Client: What surface does this binder cover? The target is a winged helix-turn-helix transcriptional regulator from Dyadobacter, and the binder is a 92-residue minibinder.

Target: MENHINTRLLFKVIYILKRLTDEWGDTVFTQLLPGFKIGYVPVFMCIGTDGISNNEVARELQITKMAASKIIKELFALKLITSEKDPLDARSERITLTSKGIEISAKVKESASGIVDEYRKITGDENYDAAIDVLLAITRYHEEIKIRN

Starting binder: SAAEAARRELARLAQEYFEPLLRAVEERLAGSTNPETQADARYIISQVEDILEAIRDVRGEPEVPEDFPDYVADELAALALPLYFLFVDNPN

Computed backbone of the complex, before any changes:
């Protein structure tokens, strides 16, 4: 099958890949749980059984507290997470997975692993790993620039 | 009040920028038979609709979150390349 992407511009390739994987994820994750979207996954994966605050999620993902709160509200509505006030800071909440959240988290990880297996079949393992290494090196370069400024 | 001024600015932002942007992208979608252009337009429509929803939600609250301007700035920055590809780089 011929490649439908006709560009080698890095930024366009990244954008198209993001759009296509979002489309795949919304289809797959809606089947796991109606209303669950792939866009929730980064926030959802930050939340374990040990507890995390809204601010810590925002800092970890380098997004606004508003953006994190919006998704956390959706995860609450899906009954995937629960919270209690932080005993050391009454203005902060500790967010953890519910039993349903643990179950859905495992299925999300399984789906993510499955699609990566398909990517590896397409590219071969060495090419896949080299591509990830390249993207990580580019990521580290940009992170280093932010620190120097 | 400061809260009232912030709500007026949110209404202006939605009405004068994001709603016209949404209409422009919808017009681009309707006028295209190119599947790549249609997919780009649909993706952008979804993102702008999320922003408009966030504005509506915040306008219904007693106070506007202090980092709401940063949220909008981040969302606009994320649209820059998709919009460029849709309206400038994509020939149809």
């Amino acid at each position: 099958m011929e490649n439908h992407i006709n560009t080698r511009l890095l930024f366009k390739v990244i954008y198209i890949l993001k759009r296509l994987t979002d489309e795949w994820g919304d289809t797959v994750f809606t089947q796991l749980l109606p209303g669950f979207k792939i866009g929730y996954v980064p926030v959802f994966m930050c939340i374990g059984t040990d507890g995390i605050s809204n601010n810590e999620v925002a800092r970890e993902l380098q997004i606004t507290k508003m953006a994190a709160s919006k998704i956390i509200k959706e995860l609450f509505a899906l009954k995937l997470i629960t919270s209690e006030k932080d005993p050391l800071d009454a203005r902060s909440e500790r967010i953890t997975l519910t039993s349903k959240g643990i179950e859905i988290s495992a299925k999300v990880k399984e789906s993510a692993s499955g699609i990566v297996d398909e990517y590896r079949k397409i590219t071969g393992d060495e090419n896949y790993d080299a591509a990830i290494d390249v993207l990580l090196a580019i990521t580290r370069y940009h992170e280093e620039i932010k620190i120097r400024n | 009040s400061a809260a009232e001024a912030a709500r007026r600015e949110l209404a202006r932002l939605a009405q004068e920028y994001f709603e016209p942007l949404l209409r422009a992208v919808e017009e681009r979608l309707a006028g295209s038979t190119n599947p790549e252009t249609q997919a780009d337009a649909r993706y952008i429509i979804s993102q702008v609709e999320d922003i408009l929803e966030a504005i509506r939600d915040v306008r219904g609250e007693p106070e506007v979150p202090e980092d709401f301007p940063d949220y909008v700035a981040d969302e606009l920055a994320a649209l820059a390349l998709p919009l460029y590809f849709l309206f400038v780089d994509n020939p149809n």

Consultant: It covers two patches of the target: a helical face running from F11 to E23, and the stretch from T64 to E74. Every structure and outcome here is a computed prediction, untested by experiment.

Client: The first round swaps binder residues A39→Y and Y43→Q. A39 touches the target's R19, while Y43 lies against its Y15, R19 and D22, hydrogen-bonding to D22.

Consultant: The pair scores below the baseline, our best design so far. Y39 reaches the target's R19, E23 and D26, but Q43 holds no lasting contact. The gain probably cannot replace the lost ring.

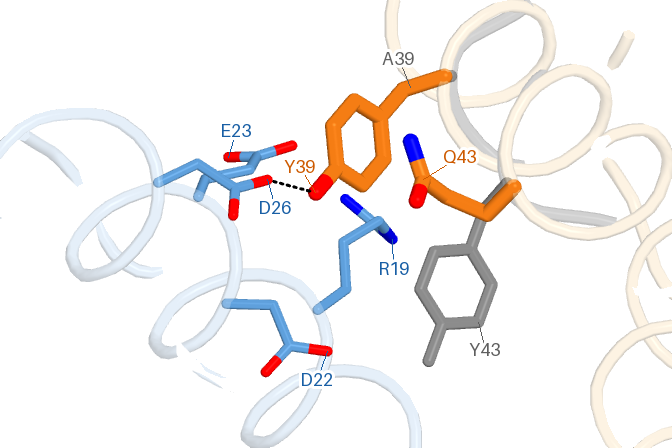
A39→Y and Y43→Q near target R19, D22, E23 and D26, with the old binder overlaid on the new pose, old side chains gray, new ones orange and target residues blue. These views use one predicted model apiece and draw its polar contacts as dashes; the text follows the consensus of the predictions, so the two can differ.

Client: What about D40→W with V58→T? D40 hydrogen-bonds to the target's Y15 and forms a salt bridge with R19; V58 rests on its M66.

Consultant: That scores far below the baseline, with no reliable placement on the target. Tryptophan may crowd the site, or polar threonine may suit methionine poorly.

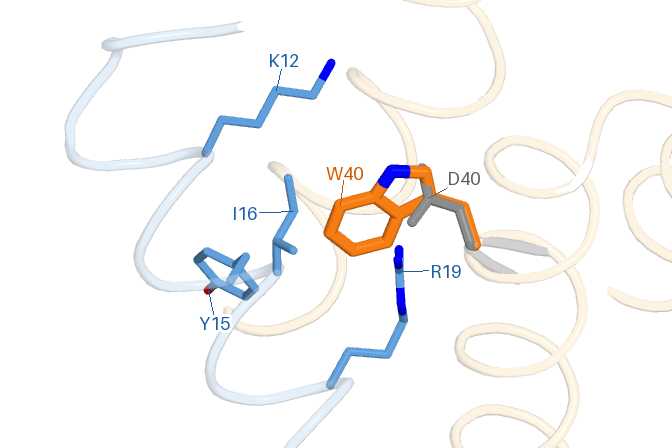
D40→W with target K12, Y15, I16 and R19.

Client: And D40→N, at that same Y15 and R19 site, with P65→A, where proline touches the target's M66?

Consultant: The score is about level, so the baseline stays. N40 keeps the hydrogen bond but loses the salt bridge, and A65 loses its contact. Neither lost interaction seems essential.

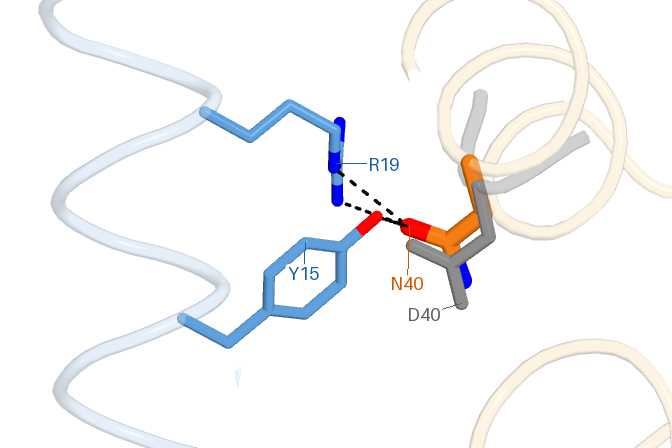
D40→N with target Y15 and R19.

Client: Next are E36→Y and D67→E. E36 grazes the target's R19, and D67 hydrogen-bonds to the backbone of its K65 and M66.

Consultant: This is predicted to bind much worse, and its position is uncertain. Backbone bonds demand precise reach, so glutamate's extra carbon is a suspect, though the tyrosine could contribute.

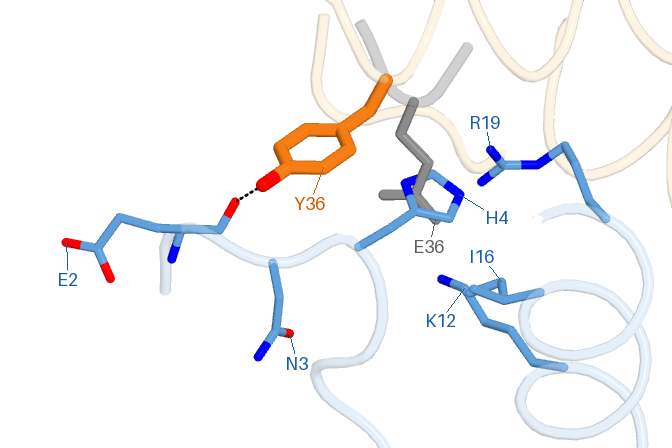
E36→Y with target E2, N3, H4, K12, I16 and R19.

Client: How about A39→E and P82→L, which touch the target's R19 and Y15 respectively?

Consultant: They score far below the baseline, without a trustworthy pose. Leucine may disturb the fit against Y15, or glutamate may be repelled by the target's nearby E23.

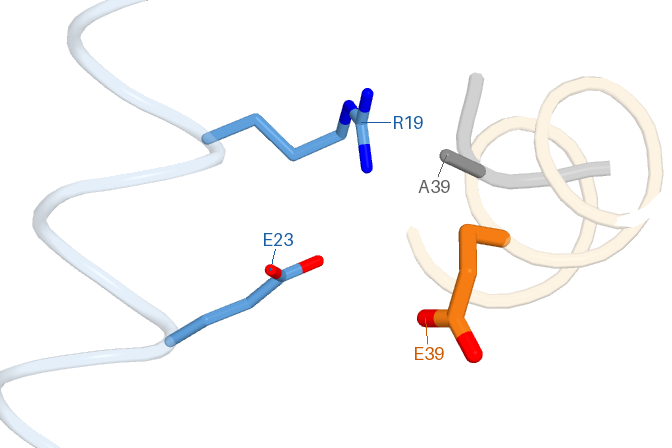
A39→E with target R19 and E23.

Client: Then A54→G and G60→S? A54 sits against the target's K70, and G60 has no lasting contact.

Consultant: This scores above the baseline and replaces it. G54 brushes the target's M66 and K70, and S60 brushes K73. Binder E61 gains a salt bridge to K73, although binder V58 and F68 ease off M66 and binder D57 nears the like-charged target E74. The helix may settle differently, but neither swap can be credited alone.

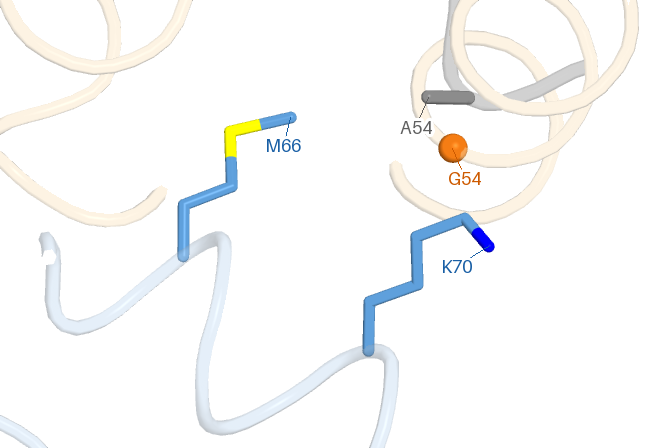
A54→G with target M66 and K70.

Client: From there, D50→N and D74→F? D50 forms a salt bridge with the target's K37, and D74 skims its T64.

Consultant: Predicted binding is much worse. N50 only grazes the target's K70, and F74 finds no steady partner. Removing two acids beside a lysine-rich surface plausibly costs attraction.

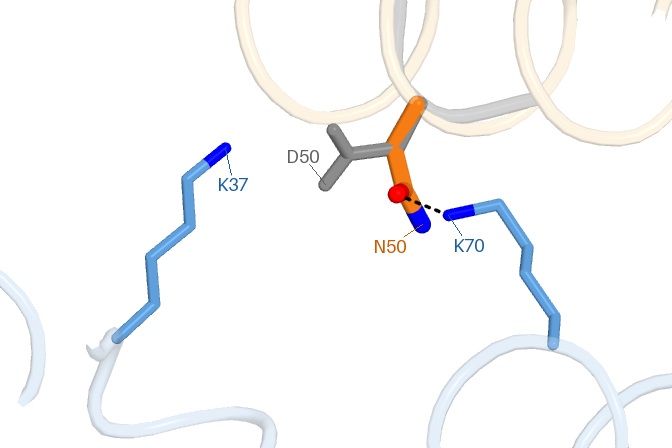
D50→N with target K37 and K70.

Client: Consider Y43→N with D67→Y. Y43 covers the target's Y15, R19 and D22, while D67 touches its T64 and K65 and bonds to the backbone.

Consultant: The variant scores far below the baseline, with no dependable pose. It probably disrupts an anchor on each patch.

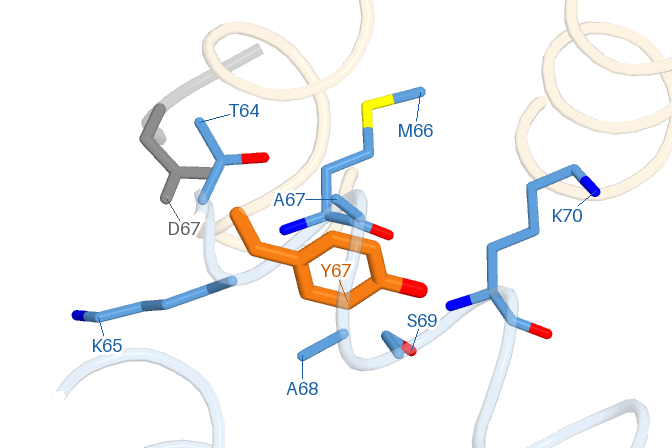
D67→Y overlaid on the earlier design's pose, with target T64 through K70.

Client: What if Y43→L replaces that ring, and D50→Q replaces the acid paired with the target's K37?

Consultant: It is predicted to bind far worse. L43 keeps only the target's R19, and Q50 scarcely meets K70. Leucine lacks tyrosine's broad face and hydroxyl, and glutamine lacks the charge, so both may contribute.

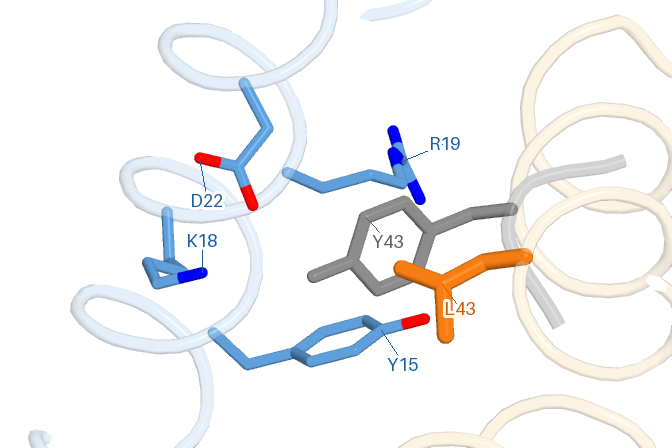
Y43→L with target Y15, K18, R19 and D22.

Client: And the same Y43→L with F68→D, where phenylalanine lightly touches the target's M66?

Consultant: This also scores far below the baseline, and the pose is unresolved. Besides losing the tyrosine, it puts a charge beside a greasy methionine, probably a poor match.

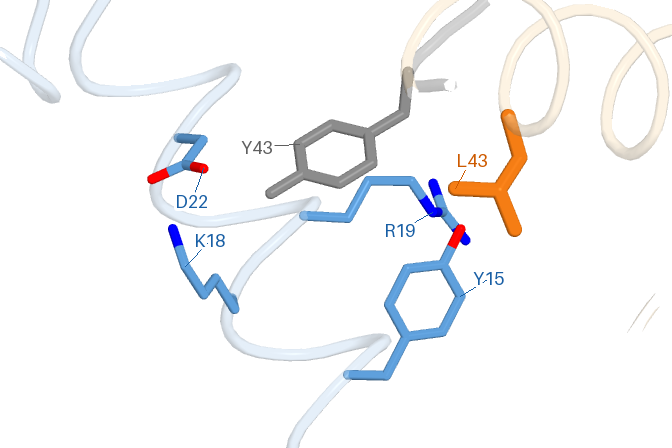
Y43→L overlaid on the earlier design's pose, with target Y15, K18, R19 and D22.

Client: How does Y43→K fare with D50→Q, changing the ring by the target's D22 and the acid by its K37?

Consultant: Much worse binding is predicted, with no credible placement. Lysine could in principle pair with D22, but it lacks the ring and would neighbor the target's positive K18 and R19.

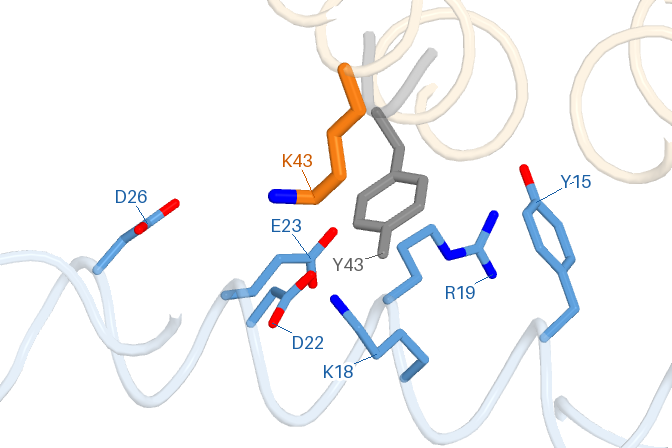
Y43→K with target Y15, K18, R19, D22, E23 and D26.

Client: Now E61→L and D67→E. E61 pairs with the target's K73, and D67 bonds to the backbone of its K65 and M66.

Consultant: The result scores far below the baseline. L61 loses contact, and E67 touches K65 and M66 without those hydrogen bonds. Keeping the charge is apparently not enough, though the lost salt bridge may matter too.

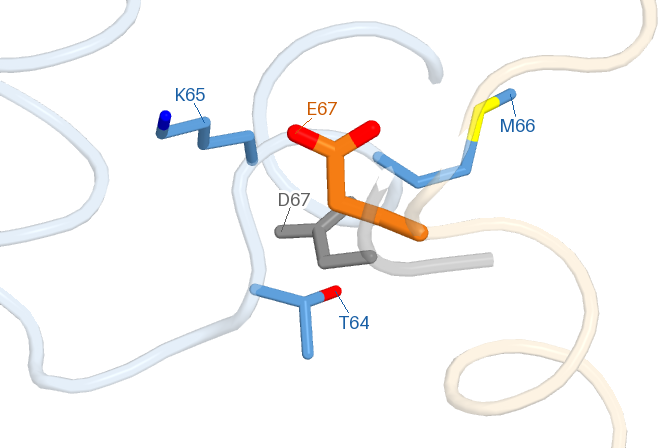
D67→E with target T64, K65 and M66.

Client: What of E4→Q and E66→D? E4 has no steady target contact, and E66 forms a salt bridge with the target's K65.

Consultant: Together they are predicted to bind better and become the baseline. Neither new residue holds a contact, and binder E61 loses its bridge to the target's K73. However, binder V58 and F68 return to the target's M66, D50 gains a backbone hydrogen bond with K70, and D57 no longer crowds E74. The benefit looks indirect, and either swap could be responsible.

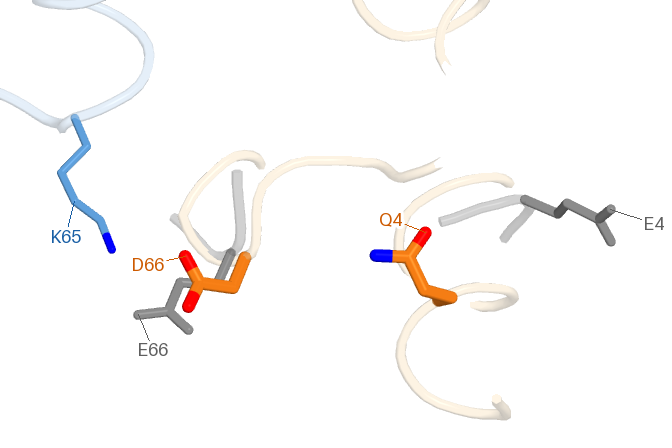
E66→D and E4→Q, with target K65.

Client: On that baseline, D67→E and Y71→F? D67 still bonds to the target's K65 and M66 backbone, and Y71 lies across its T64, M66 and A67.

Consultant: They score far below it. E67 keeps only the backbone bond to M66, and F71 touches M66 alone. Both aspartate's length and tyrosine's hydroxyl may help seat this patch.

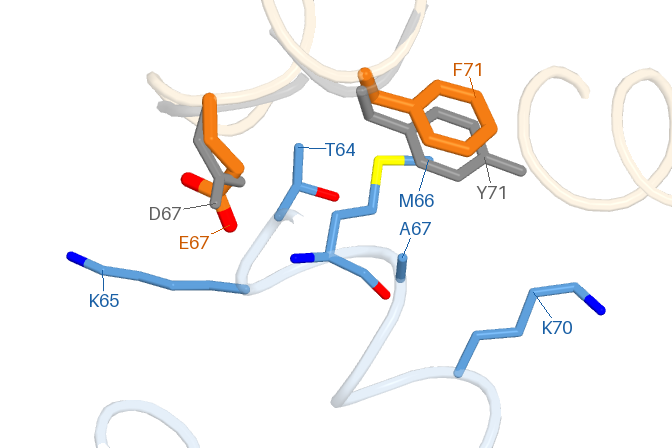
D67→E and Y71→F with target T64, K65, M66, A67 and K70.

Client: Suppose D40→N, by the target's Y15 and R19, comes with N90→D, where asparagine hydrogen-bonds to its K12?

Consultant: Predicted binding is essentially unchanged, and the baseline stands. N40 retains the bond to Y15, while D90 holds no contact. Again, the charge at binder position 40 appears dispensable.

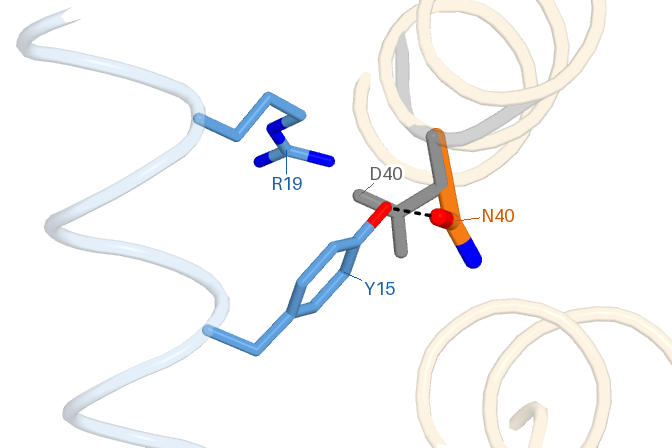
D40→N with target Y15 and R19.

Client: What happens with Y43→G and Y71→D? One ring covers the target's Y15, R19 and D22, the other its T64, M66 and A67.

Consultant: The design scores far below the baseline and has no convincing pose. Each patch loses a broad aromatic contact, which likely explains it.

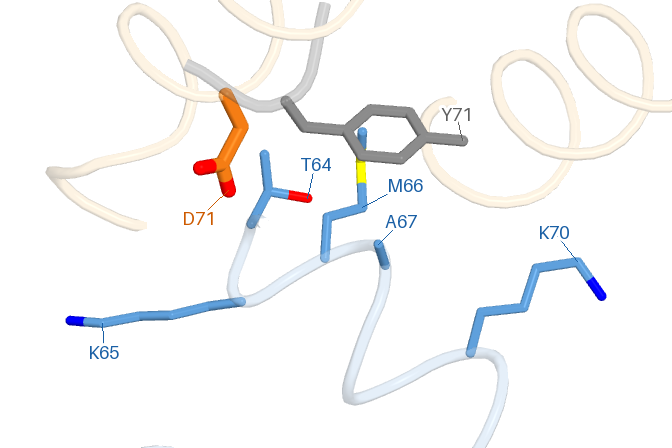
Y71→D with target T64, K65, M66, A67 and K70.

Client: And D70→T with F85→I? D70 grazes the target's T64, while F85 spans its L9, F11, K12 and Y15.

Consultant: It scores about the same, so neither swap is kept. T70 settles against T64, and I85 touches only Y15. The gain might offset the loss, or the ring may matter less than its reach suggests.

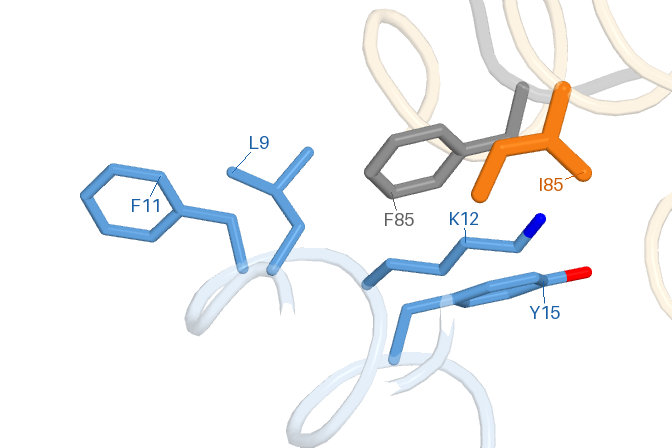
F85→I with target L9, F11, K12 and Y15.

Client: Which design comes out best overall?

Consultant: The one carrying E4→Q, A54→G, G60→S and E66→D. It scores far above the start, with a confidently modelled interface.

Final binder: SAAQAARRELARLAQEYFEPLLRAVEERLAGSTNPETQADARYIISQVEDILEGIRDVRSEPEVPDDFPDYVADELAALALPLYFLFVDNPN

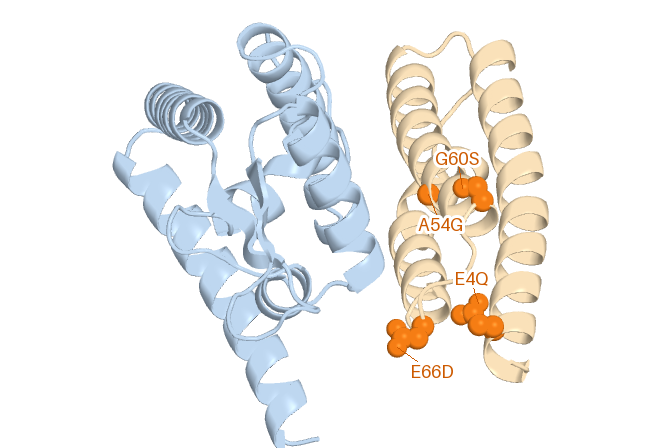
The final complex, with the target pale blue, the binder pale orange and side chains that differ from the start as orange spheres.

Client: So what does this target want from a binder?

Consultant: On the first patch, the predictions favor tyrosine at binder position 43, covering the target's Y15 and R19 and bonding to D22. Position 40 takes aspartate or asparagine to bond with Y15. Binder L81, P82 and F85 supply nonpolar cover for the target's F11 and Y15, with isoleucine apparently tolerated at 85.

On the second patch, they favor a short aspartate at binder position 67 for the target's K65 and M66 backbone, with binder V58, F68 and Y71 around M66. Binder acids D50 and D57 meet the target's K70 and K73 in the final model.

The predictions argue against replacing either tyrosine, lengthening D67, neutralizing D50 or putting bulk at 40. Since every round changes two residues, each preference remains an inference.